The target was an Asgard group protein, the transcription regulator AsnC/Lrp ligand binding domain-containing protein.

Target sequence: MVSVVVLIKAEAGTIWDACKHITEIDGITRADVVTGPYDVIAYAELPSVEDLRRLMKSVHEVEGINRTETCVSI

Starting antibody Fv, numbered sequentially along each chain: VH: QVQLQQSGPRLVRPSQTLSLTCAISGDSISSGRAYWSWIRQSPSRGLEWLGRTIKQSRWFNDYAVSVKSRITVNPDTSRNQFTLQLNSVTPEDTALYYCARVYKGFGMRLFDYWGQGTLVTVSS VL: QSALTQPASVSGSPGQSITISCTGTSSDVSRYDYRSWYQQHPDKAPKVLLYDVSTRASGVSSRFSGSKSGNTASLTISGLQAEDQADYHCSSYGRSNPYVFGGGTKLTVL

Predicted complex (target, then binder):
């Protein structure tokens, strides 16, 4: 089991819809709209690091996502 | 153990609002680890998903395309329950209504706990 | 009409194996290869049997198995028993709605 945090910057006007769609992604346990340098923080639990590629592909398919930074717990 | 207990009237007149309640024990509606859904079942349509709610940084709701204009699902954290409201009902809304939990796990989008079901008849 | 097609009924004798099919034939079925199966006895709510095509839910007998080839998923019940007489529903992800169900299959144990 691998714990992941994804920091998400999204287009203005799309943040809440992006958060809603991020919430639906397999492996995402929680997603919050936040203040500060990022707009959404998403938490994921994955069976393995190899599942991270599929997770991040799904995240980047969400409309309005500009960039992400991924933190994997070690 | 998670249990879902349904309540609400079983007879509703056409054009009125169908309203059902699902009370949850053994889990929190606001945990963010599960979607809370309404499903109905009729001989002509089989099982039909209607809508769901989940708590993240706010409550997110989704509704089936077929009823989107008439449906509301409302969570109530103080009572640990959620309601279905379906407006402007017709006899075609006659069905057995279930609430159910969809647990959010990797590879696990399944309805793992169901209410007991409420047969709602829409007729004059 | 359902986005997932199941036979309306199947039958078998005790001890036999039977298979119930579930075919995605509508554009409303998601591009993901997810299938789940639910057993429903008369006057009872559905109960999950399988998810992710072939994974058994906790407490489900190994007599229940699942597979998928192309757009068709199959539920196989081996060693058929009287208590297996029930309705069986398949489900998948939808494109417009997050969940879609097949029309259901009535299994009769002879």
């Amino acid at each position: 089991m691998v714990s992941v945090v994804v920091l998400i910057k999204a287009e203005a006007g799309t943040i809440w819809d992006a958060c809603k769609h991020i919430t639906e992604i397999d492996g995402i346990t929680r997603a919050d709209v936040v203040t500060g340098p990022y707009d959404v923080i998403a938490y994921a639990e994955l069976p393995s690091v190899e599942d991270l590629r599929r997770l991040m592909k799904s995240v980047h398919e969400v409309e309005g996502i500009n960039r992400t930074e991924t933190c994997v717990s070690i | 153990q998670v249990q879902l207990q349904q309540s609400g009237p079983r007879l509703v007149r056409p054009s009125q609002t169908l309203s059902l309640t699902c009370a949850i024990s053994g889990d929190s509606i606001s945990s963010g680890r599960a979607y809370w859904s309404w499903i109905r079942q009729s001989p002509s349509r089989g099982l039909e998903w209607l809508g769901r709610t989940i708590k993240q940084s706010r409550w997110f709701n989704d509704y089936a395309v077929s009823v989107k204009s008439r449906i509301t699902v409302n969570p109530d954290t103080s009572r640990n329950q959620f309601t279905l409201q379906l407006n402007s009902v017709t006899p075609e809304d006659t069905a057995l209504y279930y609430c159910a939990r969809v647990y959010k796990g990797f590879g696990m989008r399944l309805f793992d706990y169901w209410g007991q079901g409420t047969l709602v008849t829409v007729s004059s | 009409q359902s986005a997932l097609t199941q036979p309306a009924s199947v039958s078998g004798s005790p001890g036999q194996s039977i298979t119930i099919s579930c075919t995605g034939t509508s554009s409303d079925v998601s591009r993901y290869d997810y299938r789940s199966w639910y057993q429903q006895h008369p006057d009872k709510a559905p109960k999950v049997l399988l998810y992710d095509v072939s994974t058994r839910a906790s407490g489900v007998s190994s007599r229940f198995s699942g597979s998928k080839s192309g757009n068709t998923a199959s539920l196989t019940i081996s060693g058929l028993q009287a208590e297996d007489q029930a309705d069986y529903h398949c489900s998948s992800y939808g494109r417009s709605n997050p969940y879609v169900f097949g029309g259901g299959t009535k299994l009769t144990v002879l």

Nothing was measured at the bench; all structures and effects on binding were model predictions.

The first mutant had leucine in place of VH Phe60 and tyrosine in place of VH Arg109, and its predicted affinity was far lower. In the starting design, the phenylalanine in CDR-H2 lay against Trp16, Cys19 and Lys20 on a target helix, while the arginine in CDR-H3 hydrogen-bonded to the backbone of target Glu24. The mutant could not be placed reliably, and either replacement could have been responsible. The starting design remained the current lead.

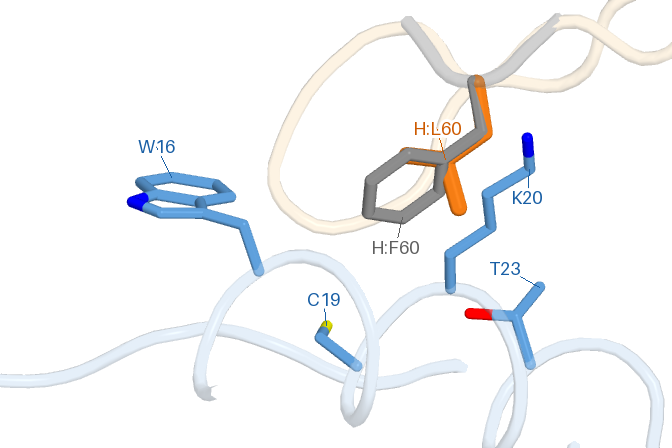
Leucine (orange) in place of VH Phe60 (gray), overlaid on the earlier pose beside target Trp16, Cys19, Lys20 and Thr23 (blue). Only one of the repeated predictions is pictured each time, with dashes for its possible hydrogen bonds; the description keeps to bonds found in a majority of the models.

With arginine in place of VH Gly107, predicted affinity increased. This CDR-H3 position bonded to target Asp26 through its backbone, so the bond could survive a new side chain. The contacts did not explain the gain: the arginine sat near the similarly charged target Arg54, and VH Gln56 lost a backbone hydrogen bond to target Arg30. This mutant became the current lead.

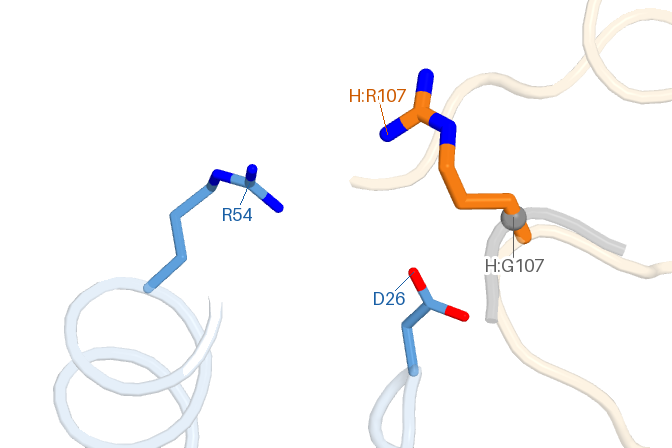
Arginine in place of VH Gly107, with target Asp26 and Arg54.

Next came alanine in place of VH Gly32, tyrosine in place of VH Ser57 and glutamate in place of VH Phe106. The modelled interaction got much weaker, with no dependable binding geometry. The glycine had only grazed target Thr29, but the serine had hydrogen-bonded to Asp32 and the Val33 backbone on a target strand. The phenylalanine had covered target Leu46 and Pro47 alongside Asp26 and Asp51, a greasy and acidic patch that probably suited glutamate poorly.

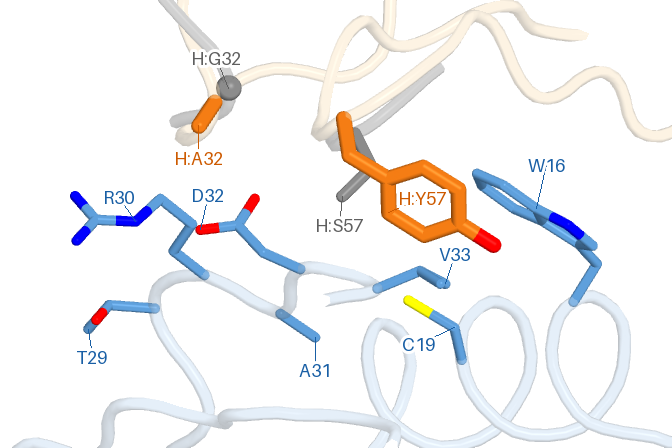
Tyrosine in place of VH Ser57 and alanine in place of VH Gly32, overlaid on the earlier pose near target Trp16 and Thr29 to Val33.

Asparagine in place of VH Gly32, together with tyrosine in place of VH Phe106, lowered predicted affinity. The asparagine in CDR-H1 reached target Arg30, and the tyrosine kept the ring's packing while adding a hydrogen bond to target Asp51. Although VH Lys104 stopped resting against target Thr23, the contacts mostly looked favorable and left the decline unexplained. Burying polar groups may have cost more than it returned.

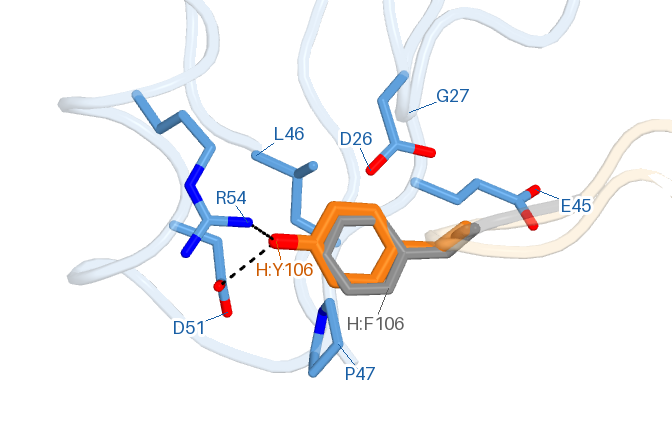
Tyrosine in place of VH Phe106, with target Asp26, Leu46, Pro47 and Asp51.

Another mutant combined serine in place of VH Gln56, proline in place of VH Arg58 and serine in place of VH Arg109. Predicted affinity decreased sharply, and no trustworthy complex emerged. The glutamine and VH Arg109 had bonded to the target backbone at Ala31 and Glu24, respectively, and VH Arg58 had leaned on target Trp16. Serine may have been too short for those bonds, and proline may have distorted CDR-H2.

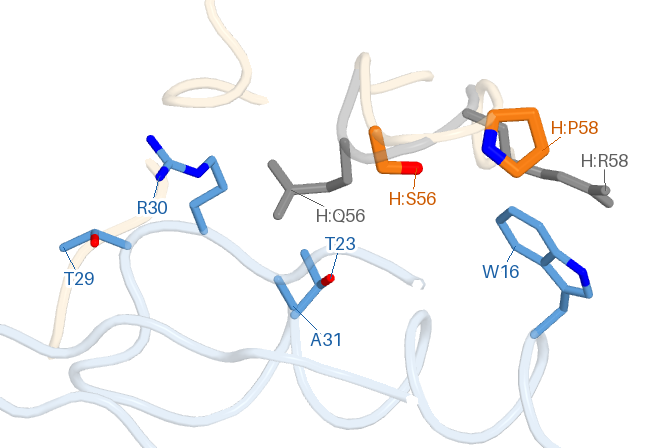
Serine in place of VH Gln56 and proline in place of VH Arg58, overlaid on the earlier pose near target Trp16, Thr23 and Ala31.

Isoleucine in place of VH Phe60, asparagine in place of VH Arg107 and methionine in place of VL Tyr34 made the modelled interaction far weaker. The mutant's placement was uncertain, leaving only the old contacts as a guide. Isoleucine removed the flat ring from the target helix, and methionine lacked the hydroxyl of the CDR-L1 tyrosine, which had hydrogen-bonded to target Asp26. The arginine's backbone had held that same aspartate.

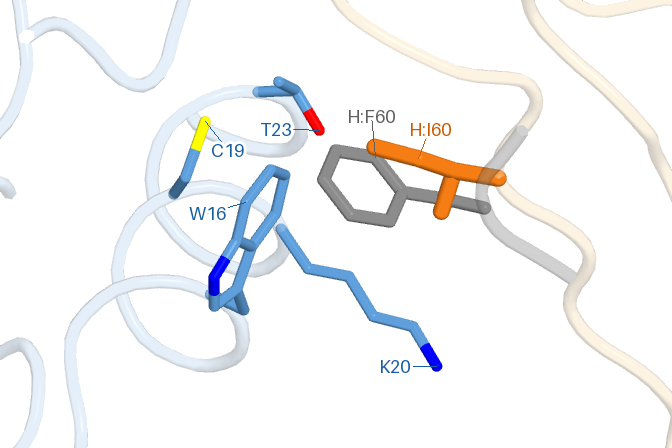
Isoleucine in place of VH Phe60, with target Trp16, Cys19, Lys20 and Thr23.

With valine in place of VH Lys55, leucine in place of VH Phe60 and aspartate in place of VL Asn97, predicted affinity was lower. Leucine no longer reached target Trp16 and only skimmed target Cys19, Lys20 and Thr23, suggesting that it could not fill the ring's space. The valine brushed target Arg30, and VL position 97 made no lasting contact before or after. The current lead still carried VH Arg107 as its only replacement.

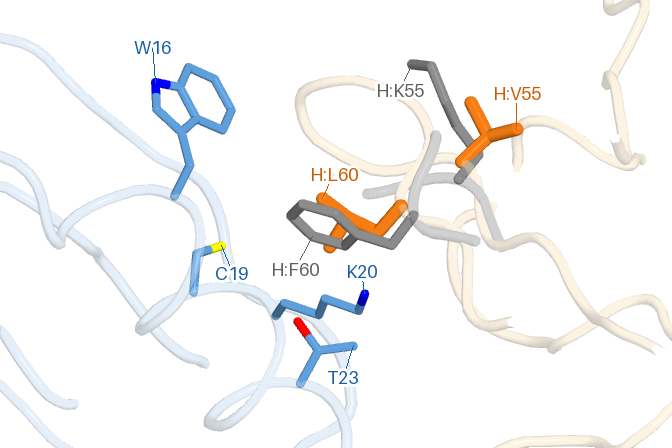
Leucine in place of VH Phe60 and valine in place of VH Lys55, with target Trp16, Cys19, Lys20 and Thr23.

Glutamine in place of VH Ser57, isoleucine in place of VH Arg58 and lysine in place of VH Arg109 gave higher predicted affinity. The longer glutamine gave up serine's hydrogen bond to target Asp32, but kept the bond to the target Val33 backbone and now packed against that valine too. Isoleucine offered target Trp16 a nonpolar surface, whereas lysine only grazed target Glu24. Elsewhere, VL Tyr93 gained a hydrogen bond to target Asp26. Better packing may have outweighed the lost bonds, and all three replacements entered the current lead.

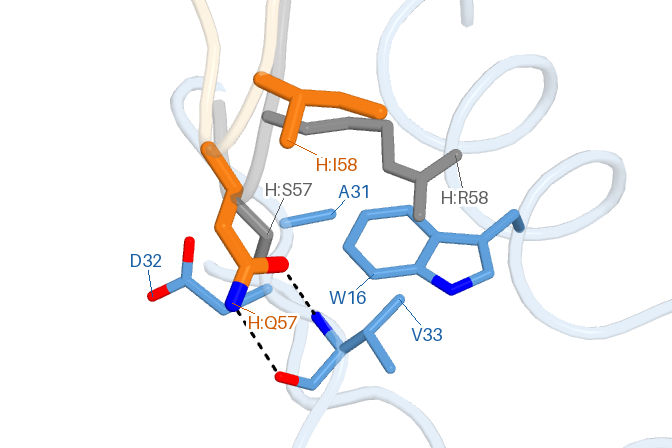
Glutamine in place of VH Ser57 and isoleucine in place of VH Arg58, with target Trp16, Asp32 and Val33.

The next mutant carried serine in place of VH Ala34, proline in place of VH Ile58 and methionine in place of VH Phe60. Its modelled interaction was much weaker, and its position on the target was unresolved. The alanine had made no steady contact, but the isoleucine and phenylalanine had both rested on target Trp16, so changing them together plausibly loosened the hold on that ring.

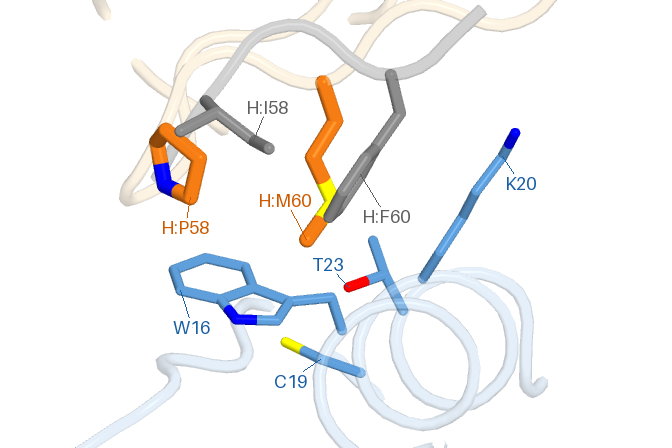
Methionine in place of VH Phe60 and proline in place of VH Ile58, with target Trp16 and Lys20.

With leucine in place of VH Tyr103, asparagine in place of VH Lys104 and tyrosine in place of VL Arg31, the modelled interaction got stronger. The shorter asparagine lost lysine's hydrogen bonds to the target backbone at Thr23 and Ile28, and the other two positions had no persistent contact. VH Gln56 gained bonds to the backbone of target Thr29 and Ala31, while VH Arg52 lost its salt bridge to target Glu24. The benefit may therefore have come indirectly, from CDR-H2 settling against the strand. This mutant became the current lead.

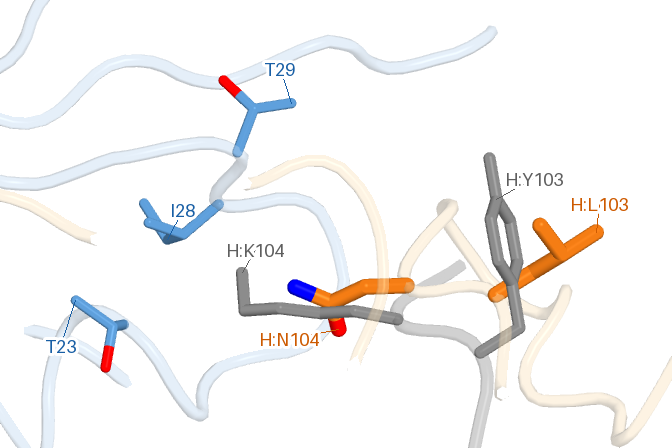
Asparagine in place of VH Lys104 and leucine in place of VH Tyr103, with target Thr23, Ile28 and Thr29.

Serine in place of VH Gln57 and leucine in place of VH Phe60 decreased predicted affinity greatly. No reliable arrangement was found. In the current lead, the glutamine had spanned target Trp16, Asp32 and Val33, and the phenylalanine had met target Lys20 and Thr23. Shrinking both probably removed support from strand and helix at once.

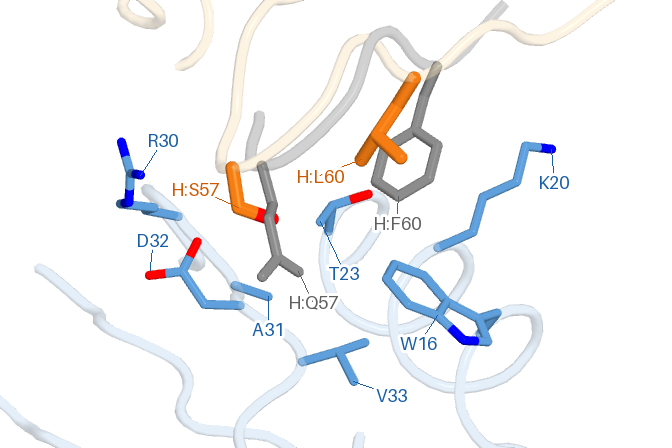
Serine in place of VH Gln57 and leucine in place of VH Phe60, with target Trp16, Lys20, Asp32 and Val33.

A single replacement, leucine in place of VH Val102, weakened the modelled interaction. Neither side chain steadily touched the target, yet VH Gln56 lost its hold on target Thr29, Arg30 and Ala31. The return of the VH Arg52 salt bridge and of VH Phe60 packing against target Trp16 evidently did not compensate. Extra bulk in CDR-H3 may have shifted how the loops sat.

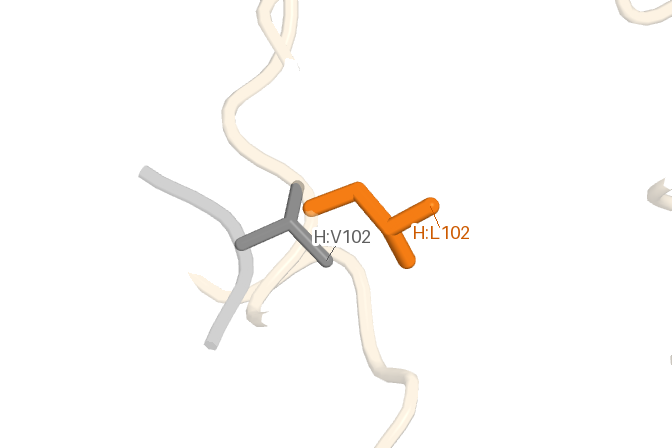
Leucine in place of VH Val102, with no target residue near enough to draw.

Glycine in place of VL Ser30 and alanine in place of VL Gly94 increased predicted affinity. Neither position engaged the target directly, but VL Tyr32 now lay against target Asp26 and bonded to its backbone, and VL Tyr34 regained a hydrogen bond to that aspartate. Adding or removing glycine alters the shapes a backbone can adopt, so the pair may have repositioned CDR-L1 and CDR-L3. Both replacements joined the current lead.

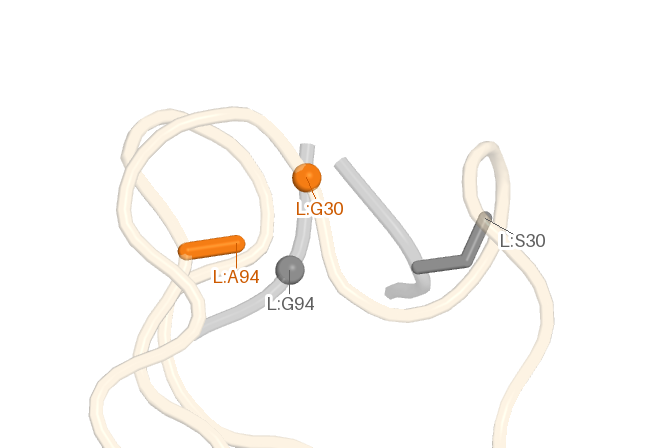
Glycine in place of VL Ser30 and alanine in place of VL Gly94, with the old binder overlaid on the new pose and no target residue near enough to draw.

For isoleucine in place of VH Gln57 with tryptophan in place of VH Phe60, predicted affinity was far lower. Isoleucine contacted target Asp32 but lost the packing against target Trp16 and Val33, along with the bond to the valine's backbone. Tryptophan touched the same helix residues as phenylalanine. The visible losses thus lay mainly at VH position 57, although a poor fit of the larger ring could not be excluded.

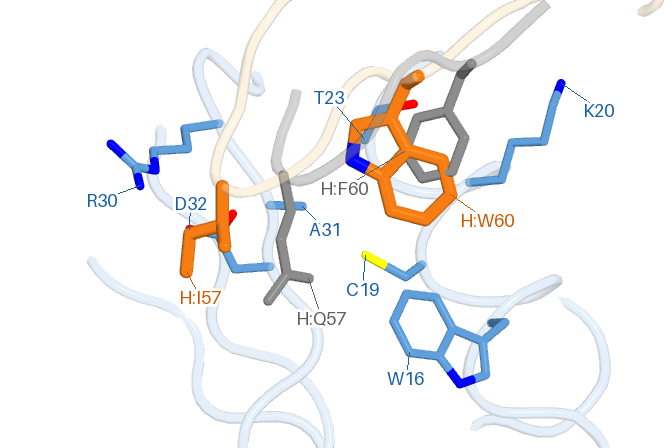
Tryptophan in place of VH Phe60 and isoleucine in place of VH Gln57, with target Trp16, Lys20, Thr23 and Asp32.

When glutamate was put in place of VH Phe60, predicted affinity decreased. It stayed against target Lys20 and hydrogen-bonded to target Thr23, but left target Trp16 and Cys19, and VH Ile58 also came away from the tryptophan. Made alone, this replacement suggested that nonpolar coverage of the helix was worth more than a new polar bond.

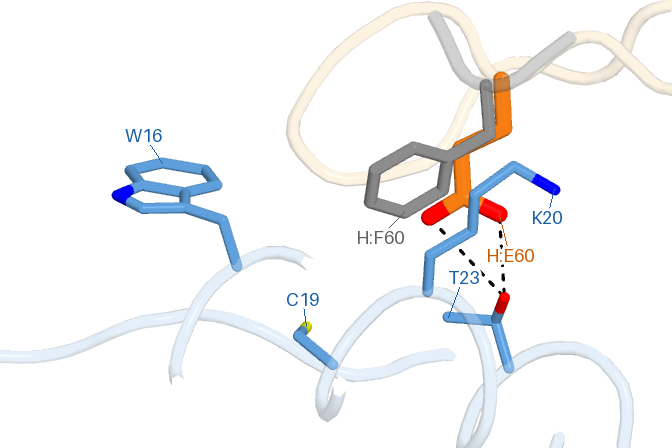
Glutamate in place of VH Phe60, with target Trp16, Cys19, Lys20 and Thr23.

Arginine in place of VH Ile58, methionine in place of VH Phe60 and serine in place of VL Tyr93 left the modelled interaction much weaker. Arginine still met target Trp16, but methionine merely brushed target Lys20, and serine lost tyrosine's bond to the target Glu24 backbone. Target Asp26 also lost its salt bridge with VH Lys109 and its hydrogen bond with VL Tyr32. The hold on both helix and loop appeared to suffer, and the current lead was kept.

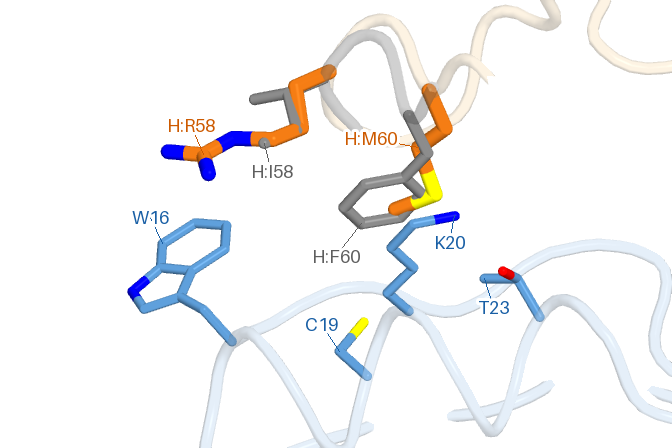
Methionine in place of VH Phe60 and arginine in place of VH Ile58, with target Trp16, Cys19, Lys20 and Thr23.

The best design overall carried the replacements Gln57, Ile58, Leu103, Asn104, Arg107 and Lys109 in VH, and Gly30, Tyr31 and Ala94 in VL. Its predicted affinity was far higher than that of the starting design, and its interface was modelled with confidence.

Its sequence: VH: QVQLQQSGPRLVRPSQTLSLTCAISGDSISSGRAYWSWIRQSPSRGLEWLGRTIKQQIWFNDYAVSVKSRITVNPDTSRNQFTLQLNSVTPEDTALYYCARVLNGFRMKLFDYWGQGTLVTVSS VL: QSALTQPASVSGSPGQSITISCTGTSSDVGYYDYRSWYQQHPDKAPKVLLYDVSTRASGVSSRFSGSKSGNTASLTISGLQAEDQADYHCSSYARSNPYVFGGGTKLTVL

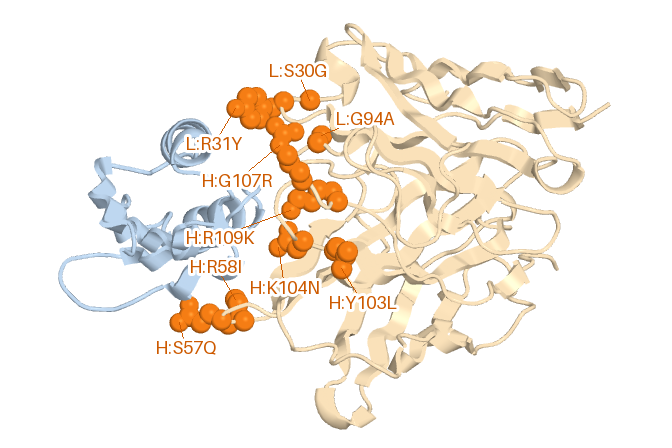
The whole final complex, with the target pale blue, the binder pale orange and side chains that differ from the start as orange spheres.

Taken together, the predictions favored a binder that covered the target's helix and strand with CDR-H2. At the helix, that meant phenylalanine at VH 60 against target Trp16, Cys19, Lys20 and Thr23, supported by a side chain with nonpolar surface, such as isoleucine, at VH 58. At the strand, it meant long polar side chains, the glutamines at VH 56 and 57, bonding to the backbone of target Thr29, Ala31 and Val33.

Around the target's Asp26 loop, the favored design had phenylalanine at VH 106 extending onto target Leu46 and Pro47, arginine at VH 107, a salt-bridging lysine at VH 109, and hydrogen-bonding tyrosines at VL 32, 34 and 93. Salt bridges from VH Asp62 to target Lys20 and from VL Arg95 to target Glu61 completed the interface, and residues that never steadily touched the target seemed to matter by positioning those that did.

The clearest things to avoid were glutamate at VH 60 and leucine at VH 102, each of which lowered predicted affinity alone. Every other mutant that replaced VH Phe60 or VH Phe106, put proline at VH 58, put tyrosine or isoleucine at VH 57, or removed VL Tyr34 or VL Tyr93 also fared worse, though always with accompanying replacements that could have shared the blame.